# Pairing a minibinder with a strand of a P-II nitrogen regulator

This site on a P-II family nitrogen regulator posed a mixed chemical problem. An exposed strand offered backbone hydrogen bonds, but a partner also had to accommodate aromatic rings and charged side chains lying close together.

Target sequence: MKKIEAVIKPDRLPVVLDKISKIEHGSISYYDTWYRRISGDFTENLNQERNAHGFFYKTKVEMTVDDEQVDLAIHALCEGGYNGGGCDGRIFVMPVEQSLRIKSPESSDFHL

Starting 67-residue minibinder: QIEVQARPVADDLELFVTARRGRPSSIELERLPDGRLEVEVEVRGQRFRFVFDLSRPGTQRFRAPLQ

Backbone model:
Amino acid sequence: MKKIEAVIKPDRLPVVLDKISKIEHGSISYYDTWYRRISGDFTENLNQERNAHGFFYKTKVEMTVDDEQVDLAIHALCEGGYNGGGCDGRIFVMPVEQSLRIKSPESSDFHL
Amino acid sequence: QIEVQARPVADDLELFVTARRGRPSSIELERLPDGRLEVEVEVRGQRFRFVFDLSRPGTQRFRAPLQ
């Protein structure tokens, strides 16, 4: 199982959600955020880039997928997030070590 | 709630400022004399200060209540 986080333009969210709805996935959530990437030696770049307004308004989409669905999910995120104009989009893929459902206490003993 | 996340990726630093309500009116970065990163955010008339140790690997995340 993988966790996927995508940073996309907010106006692309409806298209992205439509494309990923066609893929079997776990949970999905999204929220808006102010995003900035500082390249290279970020200590020296911070000293040169004391600009207060270098952040961009983005939507972060978070989802889980089984390993066999990762490539389909990446493709859907790329197609939905791409606008043809030098996209600032980013996709992170991370392993999920453990995924547990919160259950009634009488159904299993996971309170060790 | 307001959250600031610093994620080092290869040679880059990726920063996220997330507010559950309103939009930040300012986000200011400053390198402190000891090499730490200070992030100051103003949102809904409230000011928040977060300090990150850039020498640590991995993602750092701080949260504060937002009225």
């Amino acid at each position: 199982m993988k966790k996927i986080e995508a940073v996309i333009k907010p106006d692309r969210l409806p298209v992205v959600l439509d494309k990923i709805s066609k893929i079997e996935h776990g949970s999905i959530s999204y929220y808006d955020t102010w995003y900035r990437r500082i390249s290279g030696d970020f200590t020296e770049n911070l000293n040169q880039e004391r600009n207060a307004h270098g952040f961009f308004y983005k939507t972060k989409v978070e989802m889980t997928v089984d390993d066999e669905q990762v490539d389909l999910a990446i493709h859907a995120l790329c197609e939905g997030g791409y606008n043809g104009g030098g996209c600032d989009g980013r996709i992170f893929v991370m392993p999920v070590e453990q995924s547990l459902r919160i259950k009634s206490p009488e159904s299993s003993d996971f309170h060790l | 709630q307001i959250e600031v996340q610093a994620r080092p990726v290869a040679d880059d630093l990726e920063l996220f400022v997330t507010a559950r309500r309103g939009r930040p009116s300012s986000i200011e970065l400053e390198r402190l004399p000891d090499g730490r990163l200070e992030v100051e955010v103003e949102v809904r008339g409230q000011r928040f200060r977060f300090v990150f140790d850039l020498s640590r690997p991995g993602t750092q995340r701080f949260r504060a209540p937002l009225q």

The binder's second strand paired with the target from Thr33 to Ile38, while neighbouring strands and loops added side-chain contacts. This design was the first lead. Every structure and binding outcome described here was computed rather than measured.

## 1. Phe16→Ile/Pro24→Glu/Arg31→Ala

Phe16, on the binder's second strand, lay against target Val7, Tyr35, Lys60 and Phe92. Loop residue Pro24 touched target Trp34, and third-strand Arg31 met target Thr43. The mutant was predicted to bind far worse than the current lead and had no reliable pose. Losing the ring contacts may have contributed.

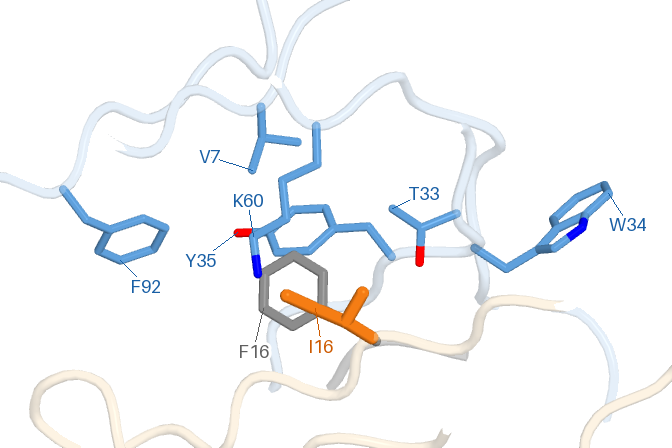
Phe16→Ile laid onto the lead's pose, with the old side chain gray, the new one orange and target residues, including Val7, Tyr35 and Phe92, blue. These views use one predicted model apiece and draw its polar contacts as dashes; the text goes by what most predictions agree on, which may be fewer bonds.

## 2. Leu15→Arg/Phe16→Tyr/Val17→Gln

Leu15 and Val17 flanked Phe16 in the binder, pairing with the backbones of target Arg36 and Trp34 while their side chains touched target Phe55. This combination ranked far lower, and its placement was uncertain. Polar side chains probably suited Phe55 poorly, and the tyrosine hydroxyl may have lacked room.

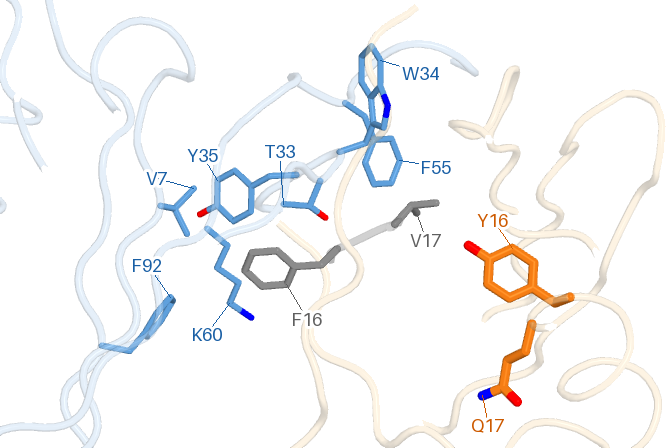
Phe16→Tyr and Val17→Gln laid onto the lead's pose near target Tyr35, Phe55 and Phe92.

## 3. Phe16→His/Arg23→Lys/Leu29→Glu

Alongside Phe16, the changes reached loop residue Arg23, which touched target Trp34, and third-strand Leu29, which met target Arg36, Leu46 and Phe55. Together they were expected to hurt greatly. No dependable complex emerged, perhaps because two hydrophobic contact residues had become polar.

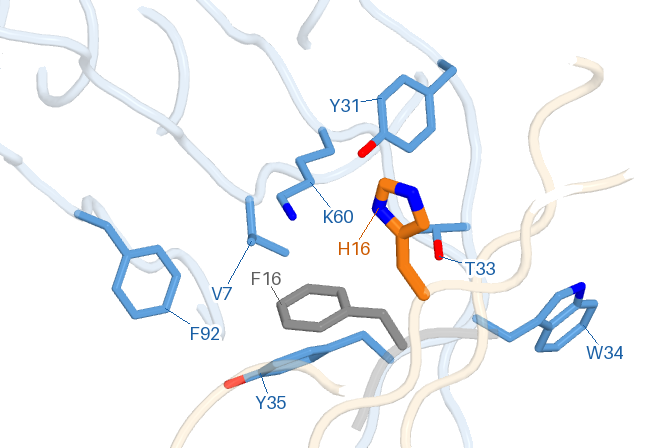
Phe16→His overlaid on the lead's pose among target Val7, Tyr35 and Phe92.

## 4. Val9→Trp/Asp11→Ala/Arg23→Tyr

First-strand Val9 grazed target Phe92, loop residue Asp11 brushed the target around Gly40, and Arg23 rested on target Trp34. The mutant ranked about level with the current lead and was not kept. Ala11 made a backbone hydrogen bond with target Gly40, Tyr23 touched target Trp34 and Tyr57, and Trp9 found no lasting partner. These positions seemed tolerant, although gains and losses could have cancelled.

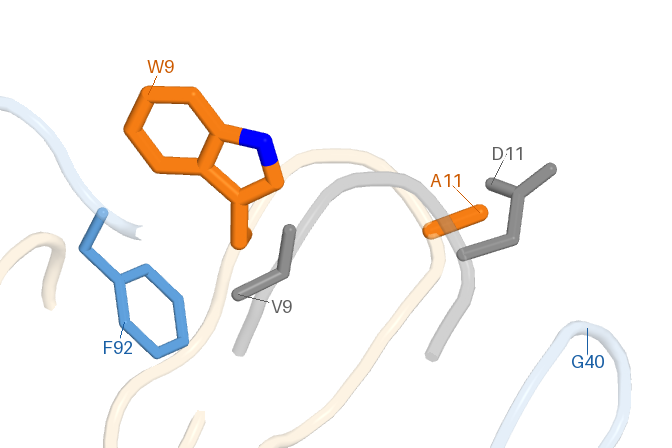
Asp11→Ala and Val9→Trp with target Gly40 and Phe92.

## 5. Leu13→Ala/Ile27→Glu/Arg31→Val

Second-strand Leu13 paired with the backbone of target Ile38 and touched target Phe42. On the third strand, Ile27 met target Trp34 and Phe55, and Arg31 met target Thr43. The mutant scored far below the current lead, without a convincing pose. Trimming the leucine and putting a charge beside aromatic rings plausibly weakened packing.

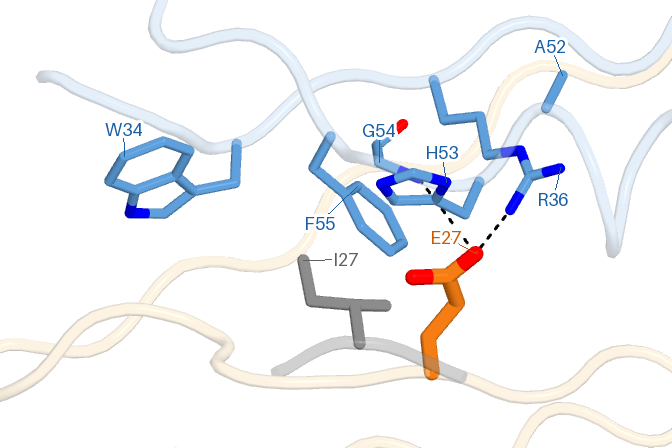
Ile27→Glu with target Trp34, His53 and Phe55.

## 6. Phe16→Leu/Pro24→Asp/Ile27→Val

Binder Phe16 covered the patch around target Val7, while Pro24 and Ile27 both touched target Trp34. Predicted binding was far worse, and the interface was unresolved. Leucine and valine kept the hydrophobic character but may have filled too little space; aspartate may also have loosened the loop.

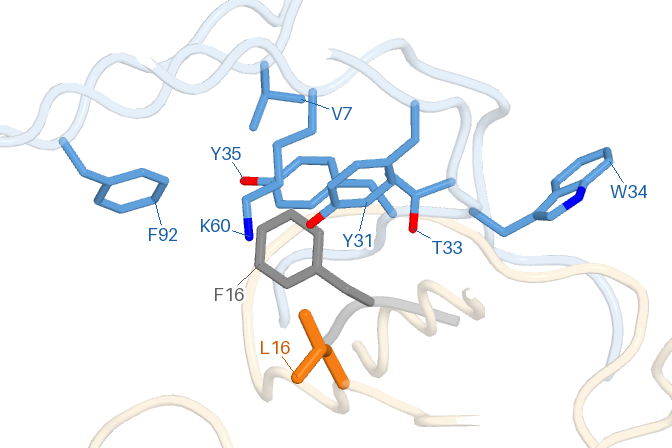
Phe16→Leu laid onto the lead's pose near target Val7, Tyr35 and Phe92.

## 7. Thr18→Tyr/Ile27→Val/Glu28→Trp

Second-strand Thr18 touched target Tyr31 and hydrogen-bonded to target Thr33. Ile27 met target Trp34 and Phe55, whereas its neighbour Glu28 had no persistent contact. The mutant ranked far lower and could not be placed reliably. One possible cause was trading threonine's short-reach hydrogen bond for a bulky ring.

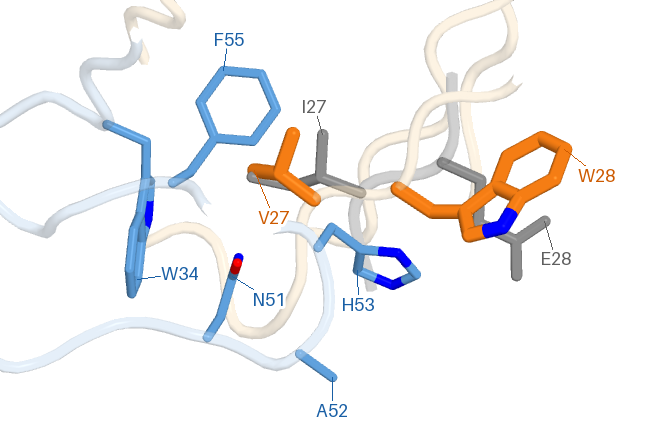
Ile27→Val and Glu28→Trp with target Trp34, His53 and Phe55.

## 8. Leu13→Phe/Glu28→Trp/Arg31→Met

Binder Leu13 and Arg31 touched target loop residues Phe42 and Thr43, respectively, and Glu28 had no steady partner. These changes were expected to hurt badly, leaving no trustworthy pose. The fit against that loop may have suffered, though the contacts could not show whether Trp28 played a part.

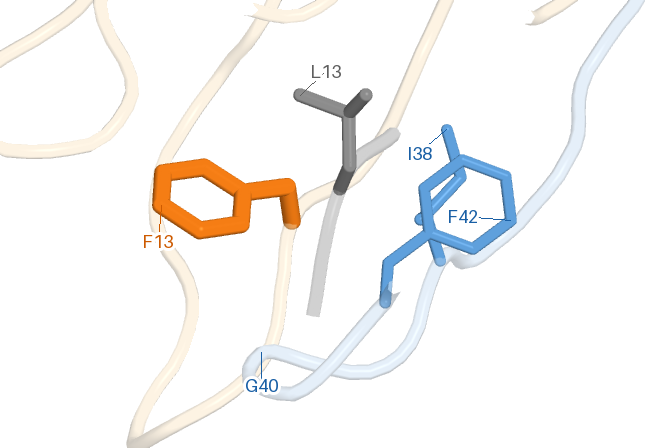
Leu13→Phe with target Ile38, Gly40 and Phe42.

## 9. Asp11→Glu/Glu14→Tyr/Leu15→Glu

Second-strand Glu14 hydrogen-bonded to target Tyr35 and formed a salt bridge with target Arg90. Asp11 lightly touched the target, and Leu15 lay on target Phe55. The mutant scored far below the current lead, with no clear binding mode. Removing an acid from a basic patch and adding one at a hydrophobic contact probably both carried costs.

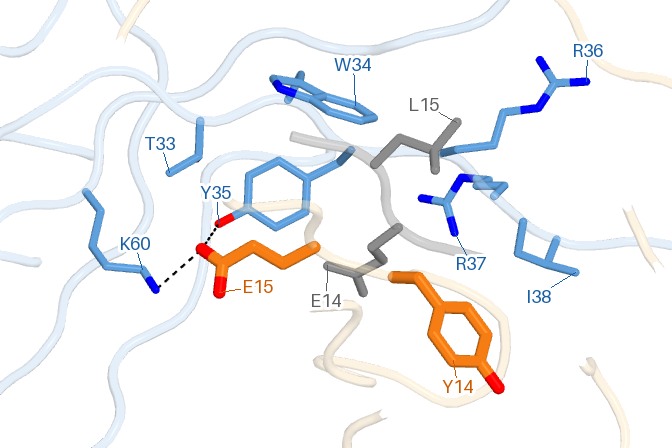
Glu14→Tyr and Leu15→Glu with target Tyr35, Arg36 and Arg37.

## 10. Leu13→Ala/Val17→Pro/Arg31→His

Binder Leu13 and Val17 made backbone hydrogen bonds with target Ile38 and Trp34, and Arg31 touched target Thr43. This mutant was predicted to bind far worse, and its position remained doubtful. Proline lacks an amide hydrogen and fits strands poorly, so it may have disrupted the pairing.

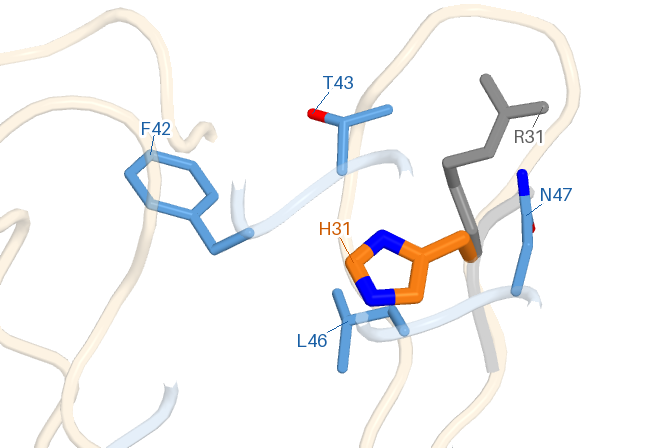
Arg31→His overlaid on the lead's pose beside target Phe42, Thr43 and Leu46.

## 11. Glu14→Phe/Leu29→Asn/Arg31→Gln

Binder Glu14 bridged to target Arg90, Leu29 met target Arg36, Leu46 and Phe55, and Arg31 met target Thr43. The result ranked far lower, with no credible interface. Likely costs were the loss of the acid and a more polar side chain against the target's loop.

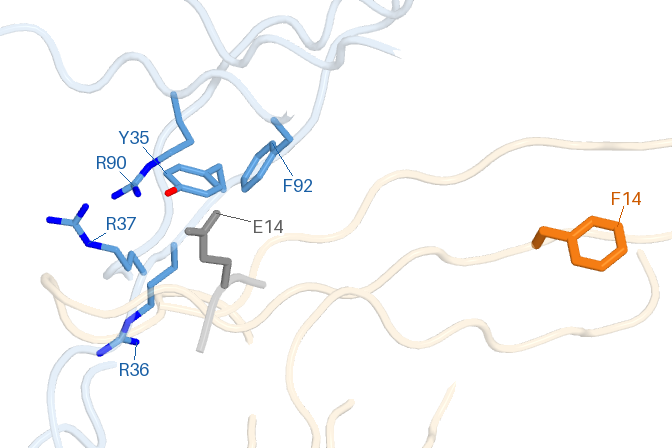
Glu14→Phe laid onto the lead's pose near target Tyr35, Arg37 and Arg90.

## 12. Leu15→Phe/Phe16→Tyr/Glu28→Pro

Binder Leu15 faced target Phe55, Phe16 faced target Val7 and Phe92, and Glu28 had no regular contact. Scoring far below the current lead, the mutant yielded no reliable complex. Larger side chains may have crowded the interface, or proline may have distorted the binder's third strand.

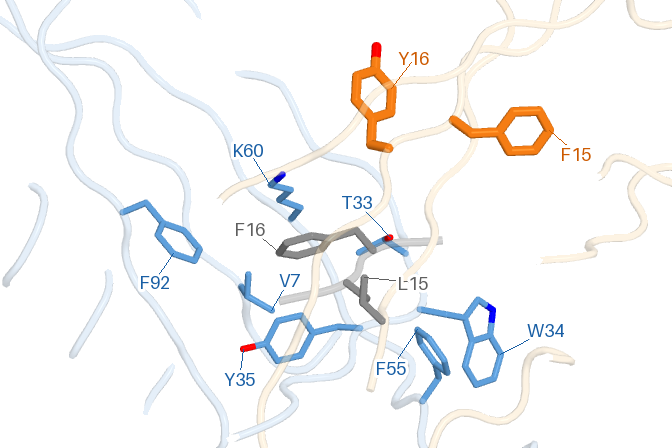
Phe16→Tyr and Leu15→Phe overlaid on the lead's pose with target Val7, Phe55 and Phe92.

## 13. Glu14→Trp/Leu15→Gln/Pro24→Trp

Binder Glu14 engaged target Tyr35 and Arg90, Leu15 touched target Phe55, and Pro24 touched target Trp34. The set was expected to hurt severely, and its contacts could not be assigned. Added aromatic bulk apparently could not make up for the lost acid and leucine.

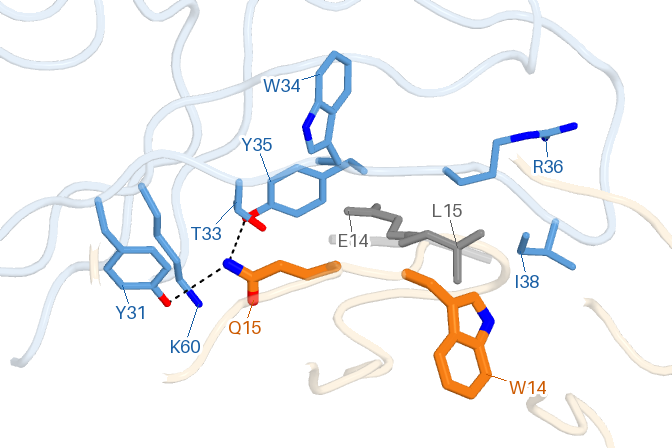
Leu15→Gln and Glu14→Trp with target Trp34, Tyr35 and Arg36.

## 14. Gln5→Glu/Leu13→Met/Phe16→Leu

First-strand Gln5 hydrogen-bonded to target Lys60, which binder Phe16 also touched, and Leu13 lay against target Phe42. The mutant ranked far lower and lacked a dependable pose. Loss of the phenyl ring was again a plausible cause, but was not tested alone.

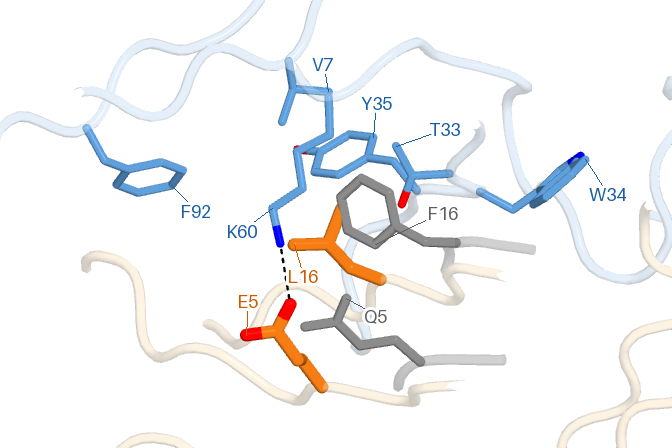
Phe16→Leu and Gln5→Glu with target Val7, Lys60 and Phe92.

## 15. Asp12→Trp/Glu14→Asp/Val17→Ile

On the binder's second strand, Asp12 formed a salt bridge with target Arg37, Glu14 formed one with target Arg90, and Val17 touched target Phe55. The mutant was predicted to bind far better and became the current lead, carrying all three changes forward.

Trp12 lay along target Arg37, Ile38 and Ser39. Asp14 kept the hydrogen bond to target Tyr35 but now bridged to target Arg37. Ile17 preserved valine's contacts, and binder Val9 settled against target Phe92. The shorter acid may have taken over the charge pairing while tryptophan buried more surface, though no single change could be credited.

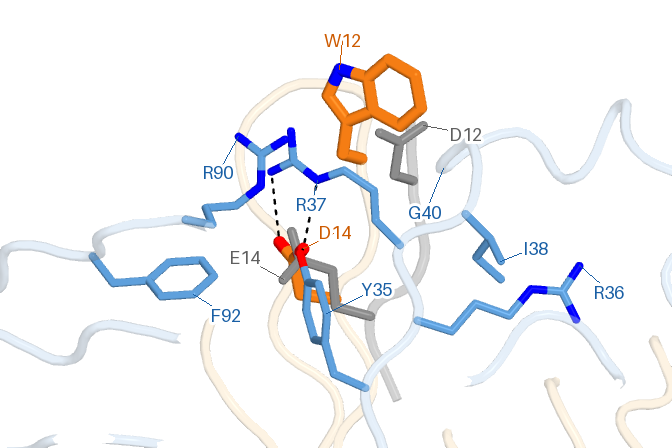
Glu14→Asp and Asp12→Trp with target Tyr35, Arg37, Ile38 and Arg90.

## 16. Gln5→Glu/Glu40→Arg/Phe62→Leu

Binder Gln5 had hydrogen-bonded to target Lys60, while Glu40 and Phe62, on the fourth and sixth strands, made no sustained target contact. The mutant scored above the current lead and replaced it, keeping all three changes.

Binder Glu5 formed a salt bridge with target Lys60, although it also sat near the target's own Glu5. The attraction may have outweighed that repulsion. Arg40 and Leu62 still had no steady contacts, but could have acted through the fold. Gln5→Glu had also appeared in mutant 14, where its companion changes may have masked any benefit.

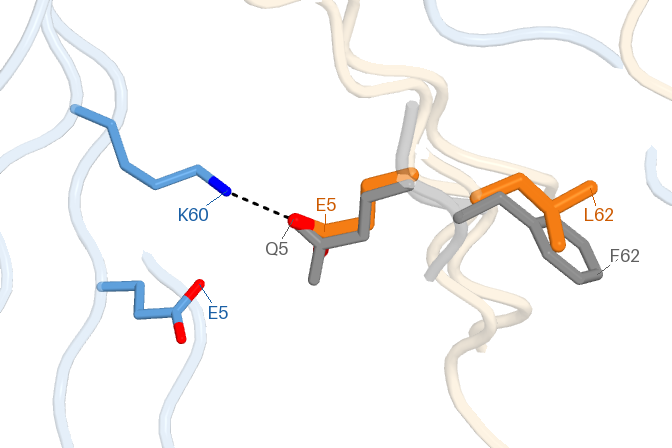
Gln5→Glu and Phe62→Leu with target Glu5 and Lys60.

## The best design

Mutant 16 was the best overall and ranked far higher than the start, combining Gln5→Glu/Asp12→Trp/Glu14→Asp/Val17→Ile/Glu40→Arg/Phe62→Leu. Its interface was predicted with confidence.

Final sequence: QIEVEARPVADWLDLFITARRGRPSSIELERLPDGRLEVRVEVRGQRFRFVFDLSRPGTQRLRAPLQ

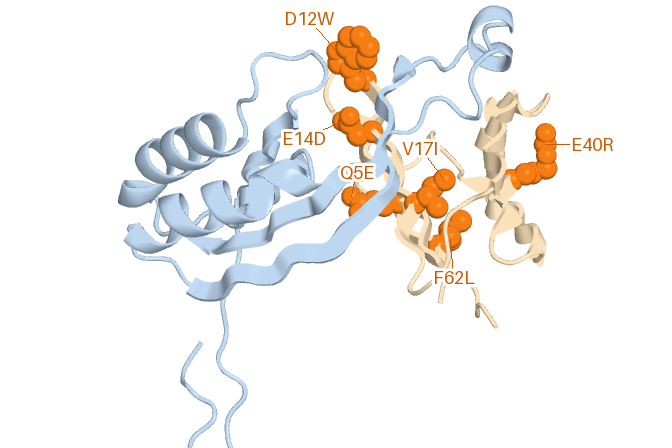
The final complex, with the target pale blue, the binder pale orange and side chains that differ from the start as orange spheres.

## What this target wants

The predictions favored an intact binder strand whose positions 13, 15 and 17 paired with the backbones of target Ile38, Arg36 and Trp34. On one face, they favored aliphatic side chains: Leu13 beside target Ile38, and Leu15, Ile17, Ile27 and Leu29 around target Phe55.

On the other face, they favored Phe16 against target Val7, Tyr35 and Phe92, with Trp12 and Asp14 together at target Arg37 and Thr18 bonded to target Thr33. Complementary charges completed the interface, with binder Glu5 meeting target Lys60 and binder Arg7 meeting target Glu5.

The predictions disfavored combinations that replaced binder Phe16 or Leu13, put an aromatic ring at position 14, brought polar side chains to target Phe55, or introduced proline into a strand. Because every mutant carried several changes, these preferences remain inferences at the level of single residues.